Interviewer: The target is a heavy metal-binding domain-containing protein from Pseudomonadota.

Target sequence: MNIITADTLPNNMRIKEIHGIIETTYPIEISKKGFIRGLVERNKNEHQEAYDNFVNSAKELGNGNTIYGVKISTAIGSFSNGTYLYITYYGTIATTEIIE

Starting binder: QERRRVYRFFLLNPRGRPSILTASMTPSELEAFLRRLADARVLVFRVIELEGDPFGRPSAPSDDAFERALEEARRRRAQ

Designer: Every structure and binding outcome discussed here is computed rather than measured.

Interviewer: The first mutant puts aspartate in place of the binder's Ser19, which grazes target Thr25, Tyr26, Pro27 and Asn53, and leucine in place of Phe55, which rests on target Ile18 and Gly20. What happens?

Designer: It is strongly disfavored by the calculation, and the start remains the reference. No reliable complex emerges, so contacts cannot tell us whether the added charge or the lost ring matters more.

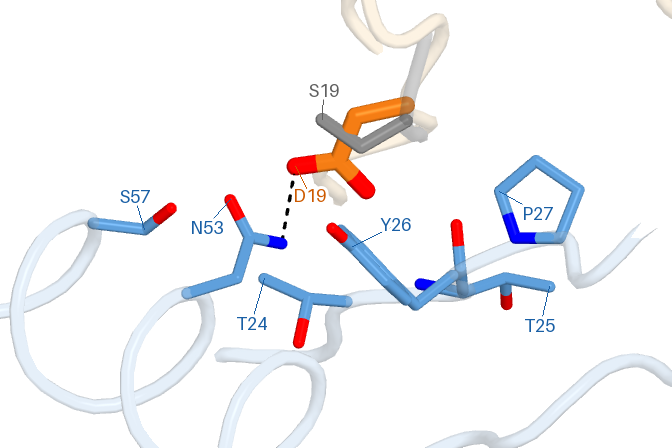
Aspartate in place of Ser19 near target Thr25, Tyr26, Pro27 and Asn53, with the old side chain gray, the new one orange and target residues blue. Dashes in these pictures mark polar contacts in a single prediction; the description keeps to bonds found in a majority of the models.

Interviewer: What about tryptophan in place of Ser24 and valine in place of Arg74? The serine hydrogen-bonds to the backbone at target His19 and Ile21 and touches Gly20; the arginine hydrogen-bonds to target Tyr84.

Designer: Predicted binding is reduced. Trp24 lies against target Ile21 without those backbone bonds, and Val74 makes no lasting contact. The bulky ring may disturb the pairing of binder and target strands, though either mutation could contribute.

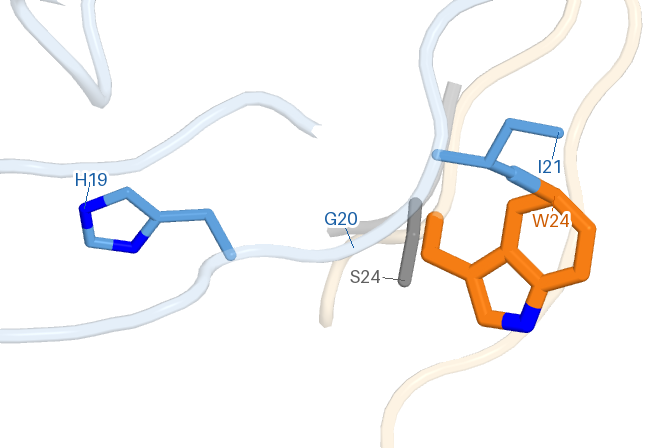
Tryptophan in place of Ser24, with target His19, Gly20 and Ile21.

Interviewer: And leucine in place of Phe33, which leans from the binder's first helix onto target Glu60 and Leu61?

Designer: That comes out ahead in the prediction and becomes the reference. Leu33 keeps both partners, while binder Ala23 gains contact with target Ile22, and binder Ser24 and Glu29 gain hydrogen bonds to target Ile21 and Asn63. A smaller hydrophobic side chain probably lets the surfaces settle together better.

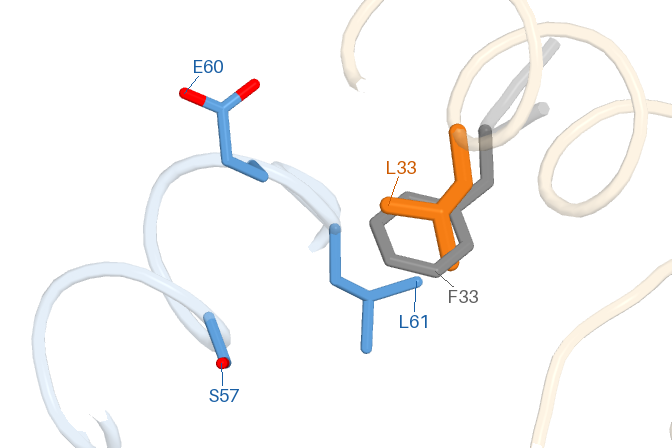
Leucine in place of Phe33, with target Ser57, Glu60 and Leu61.

Interviewer: Now take isoleucine in place of Leu37, which touches target Glu60, and lysine in place of Arg57, which forms a salt bridge with target Glu23 and lies against Tyr90.

Designer: The predicted effect is strongly negative. Neither new residue holds on to the target, and binder Glu29 loses its bond to target Asn63. Lysine keeps the charge but lacks arginine's flat, multiply hydrogen-bonding tip, which may matter, as may isoleucine's different branching.

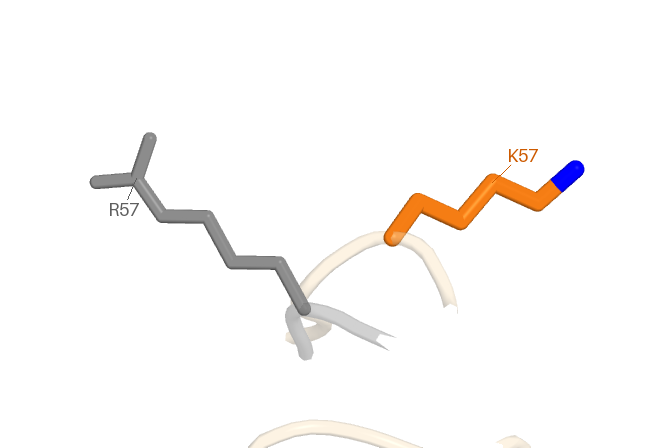
Lysine in place of Arg57, with the old binder laid onto the new pose and no target residue close enough to draw.

Interviewer: Suppose lysine in place of Arg57 comes with lysine in place of Glu29, the partner of target Asn63?

Designer: This also falls far behind the reference in the prediction. Neither lysine keeps a steady contact, and binder Met25 leaves target Leu61. The shared mutation suggests that Arg57 matters, but it is never changed alone.

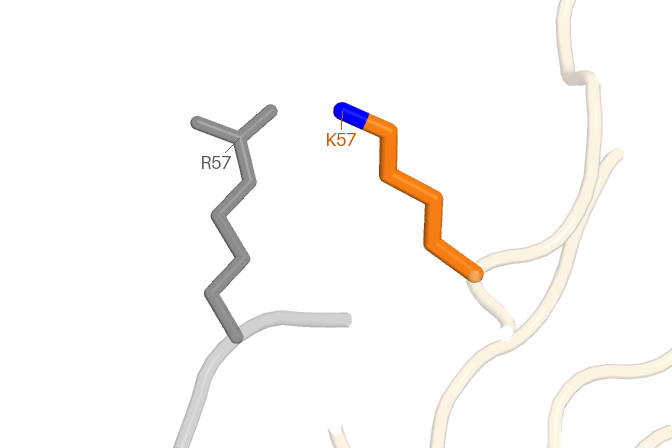
Lysine in place of Arg57, with the old binder overlaid on this mutant's pose and no target residue near enough to show.

Interviewer: How about histidine in place of Leu33, against target Glu60 and Leu61, with isoleucine in place of Phe66, which covers target Pro27 and Tyr86?

Designer: The pair is predicted to be very damaging. His33 keeps its neighbors, but Ile66 retains only target Tyr86, and binder Leu21, Ala23 and Met25 each lose a contact. A polar ring may suit target Leu61 poorly, and isoleucine may be too small to span its patch.

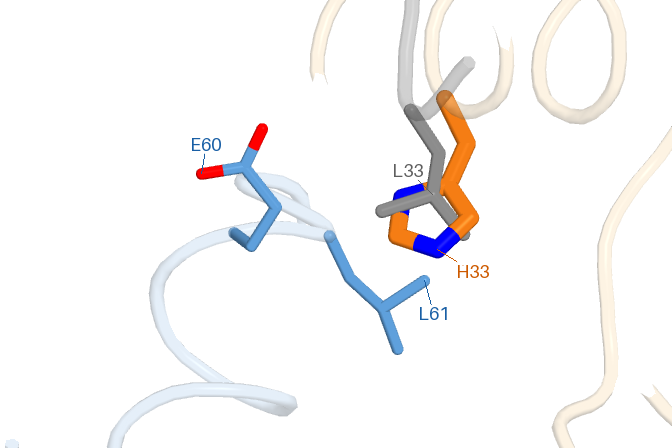
Histidine in place of Leu33, with target Glu60 and Leu61.

Interviewer: Glu67, in the binder's second helix, rests on target Phe79. What does serine in place of Glu67 do?

Designer: Predicted binding is essentially unchanged, so the reference keeps glutamate. Serine still touches that ring, suggesting that neither length nor charge is needed here.

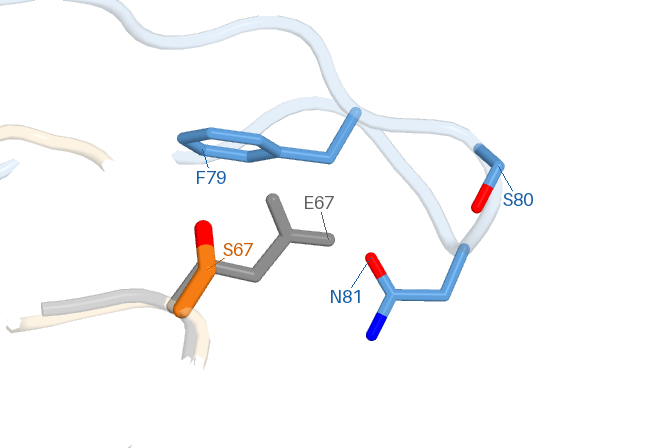
Serine in place of Glu67, with target Phe79, Ser80 and Asn81.

Interviewer: And tyrosine in place of Phe10 with aspartate in place of Gly16? Neither original residue has a steady target contact.

Designer: They are predicted to be tolerated, without enough benefit to be kept. Binder Leu70 picks up target Phe79, but both new residues stay off the interface, which probably explains the neutral result.

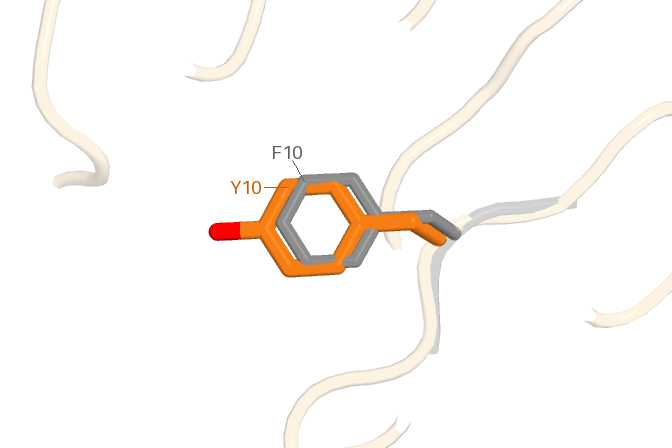
Tyrosine in place of Phe10, with no target residue close enough to draw.

Interviewer: Consider valine in place of Arg17 and alanine in place of Ser24. The arginine touches target Tyr26, bonds to Pro27's backbone and forms a salt bridge with Glu49. The serine touches target Gly20 and hydrogen-bonds to Ile21's backbone.

Designer: The calculation favors this mutant, making it the new reference. Val17 sits against target Tyr26 and Pro27, Ala24 keeps the Gly20 contact and backbone pairing, and binder Arg74 reaches target Asn81. Compact nonpolar groups may fit well enough to offset the lost polar bonds, though the credit cannot be divided.

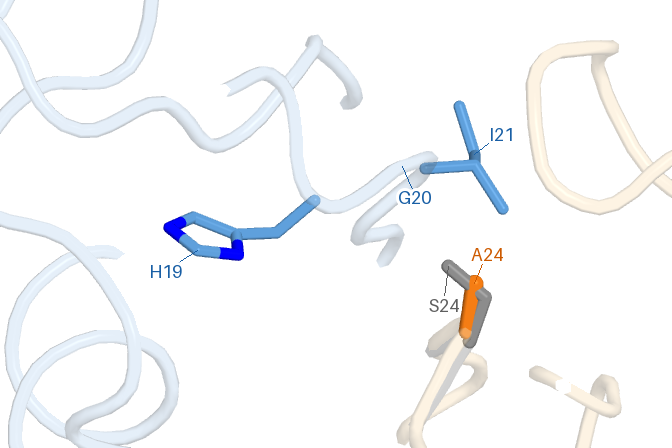
Alanine in place of Ser24, with target His19, Gly20 and Ile21.

Interviewer: What of serine in place of Met25, which contacts target Leu61, and histidine in place of Leu37, beside target Glu60?

Designer: Predicted binding is sharply reduced, with no dependable placement of the binder. Both mutations make hydrophobic positions polar, plausibly weakening the packing against the target's helix.

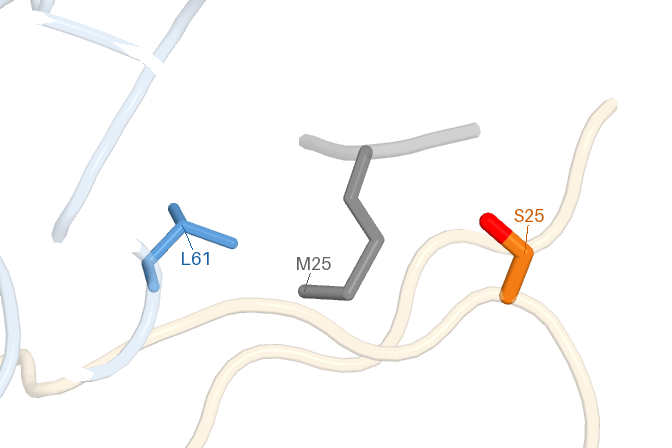
Serine in place of Met25, laid onto the reference pose beside target Leu61.

Interviewer: Another mutant has methionine in place of Val17, on target Tyr26 and Pro27, and tyrosine in place of Arg36, which touches target Glu60 and bonds to the backbone of Glu60 and Leu61.

Designer: It is heavily disfavored by the calculation, and the pose is uncertain. Arginine suits the exposed carbonyls at a helix end, a role tyrosine may fill poorly, but methionine could also be responsible.

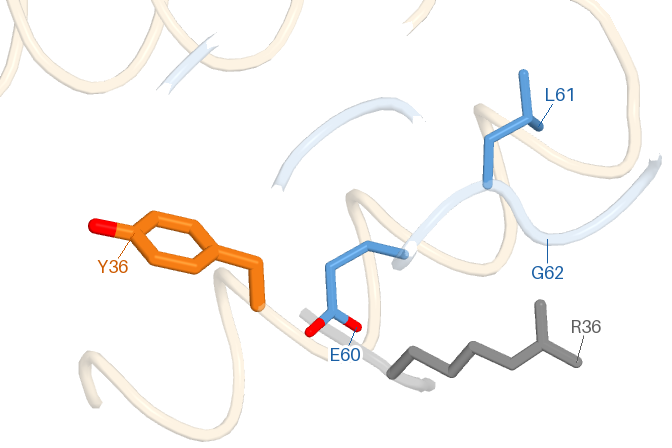
Tyrosine in place of Arg36, laid onto the reference pose near target Glu60, Leu61 and Gly62.

Interviewer: Binder Arg4 forms a salt bridge with target Glu17 and both touches and hydrogen-bonds to His19. What about alanine in place of Arg4?

Designer: The predicted effect is about neutral, and arginine stays. Alanine loses all those contacts, so they seem to add little, perhaps because water competes for them at this loop.

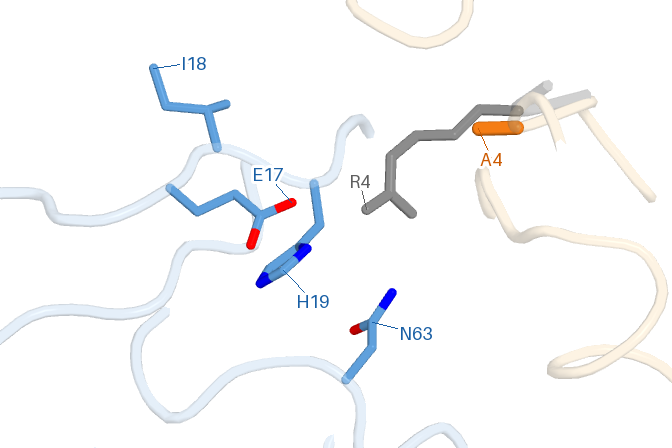
Alanine in place of Arg4, with target Glu17, Ile18, His19 and Asn63.

Interviewer: And glutamate in place of Ile20, whose backbone pairs with target Thr25, plus isoleucine in place of Leu33, on target Glu60 and Leu61?

Designer: That comes out far behind in the prediction, without a trustworthy pose. Glutamate favors strands less than isoleucine does, and isoleucine suits helices less than leucine, so either might unsettle the binder.

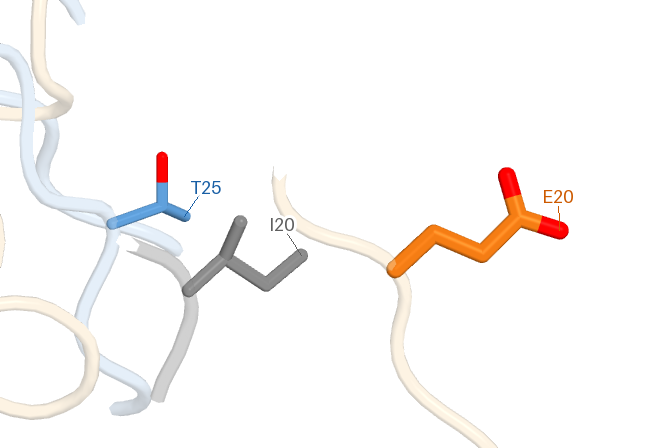
Glutamate in place of Ile20, laid onto the reference pose beside target Thr25.

Interviewer: Take tyrosine in place of Ile20, again opposite target Thr25, and tyrosine in place of Glu29, which bonds to target Asn63.

Designer: The predicted effect is negative. Tyr20 keeps the pairing and adds packing, while Tyr29 bonds to the backbone of target Leu61 and Asn63. However, binder Ala23 and Ala24 lose their contacts with target Ile22 and Gly20, so the larger rings may shift the central strand.

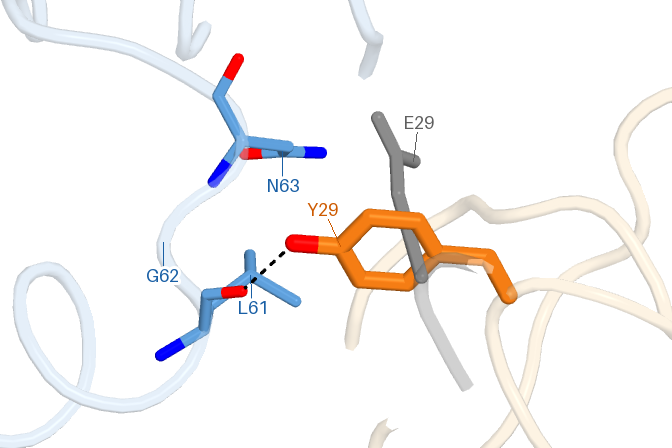
Tyrosine in place of Glu29, with target Leu61, Gly62 and Asn63.

Interviewer: What about valine in place of Ala23, against target Ile22, with arginine in place of Ala40, which only brushes target Glu60?

Designer: Predicted binding is reduced. Val23 touches target Ile22 and Leu61, and Arg40 forms a salt bridge with Glu60. But binder Leu21 loses target Thr24, and Arg36 no longer lies against Glu60. The added bulk may displace better contacts than it creates.

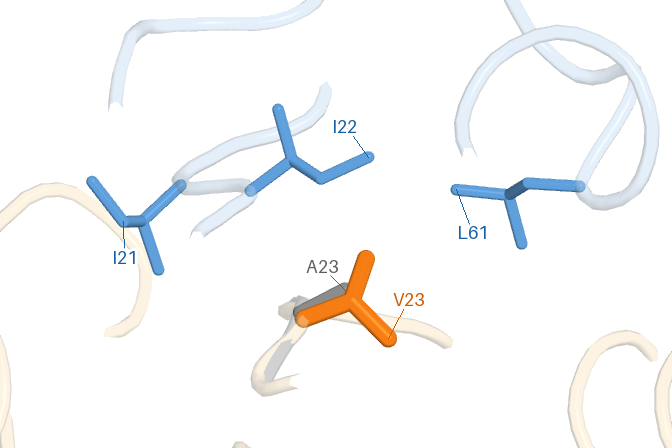
Valine in place of Ala23, with target Ile21, Ile22 and Leu61.

Interviewer: And valine in place of Gly56, which skims target Ile21, with aspartate in place of Glu71, which has no lasting target contact?

Designer: This is predicted to be advantageous and becomes the reference. Val56 still only skims target Ile21, and Asp71 stays clear, so the contacts do not explain the gain.

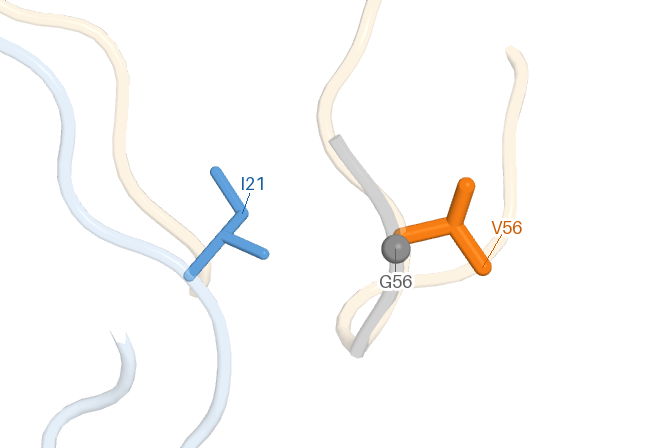
Valine in place of Gly56, with target Ile21.

Interviewer: Which design is best overall?

Designer: That one, carrying Val17, Ala24, Leu33, Val56 and Asp71. It comes out far ahead of the start in the prediction, with a confidently modelled interface.

Final binder: QERRRVYRFFLLNPRGVPSILTAAMTPSELEALLRRLADARVLVFRVIELEGDPFVRPSAPSDDAFERALDEARRRRAQ

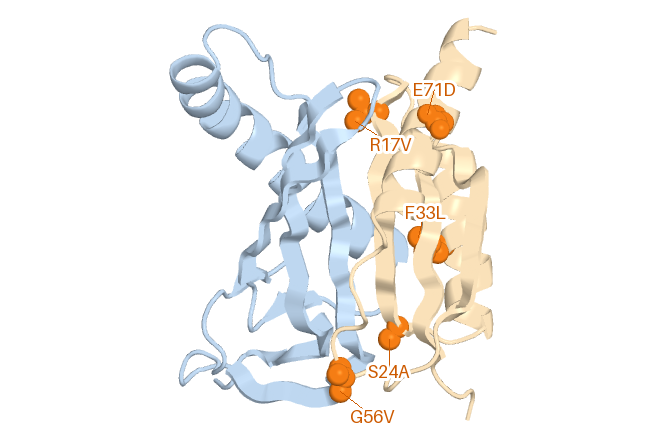
The final complex, with the target pale blue, the binder pale orange and side chains that differ from the start as orange spheres.

Interviewer: So what does this target want from a binder?

Designer: The predictions favor a strand whose backbone, at binder positions 20, 22 and 24, pairs with target Thr25, Glu23 and Ile21. The best design has small side chains at 23 and 24, leucine at 21 against target Ile22, and valine at 17 against target Tyr26. Around target Glu60 and Leu61, the predictions favor hydrophobic Met25, Leu33 and Leu37, with Arg36 bonding to the backbone and Glu29 reaching target Asn63. They also support keeping Arg57 by target Glu23 and Tyr90, Phe55 on target Ile18 and Gly20, and Phe66 on target Tyr86. Binder positions 4 and 67 appear forgiving.

Mutants that crowd the paired strand, make the hydrophobic positions polar or swap Arg57 for lysine are disfavored, and extra contacts alone do not ensure better predicted binding. Most mutations come in pairs, so leucine at 33 is the only preference shown in isolation.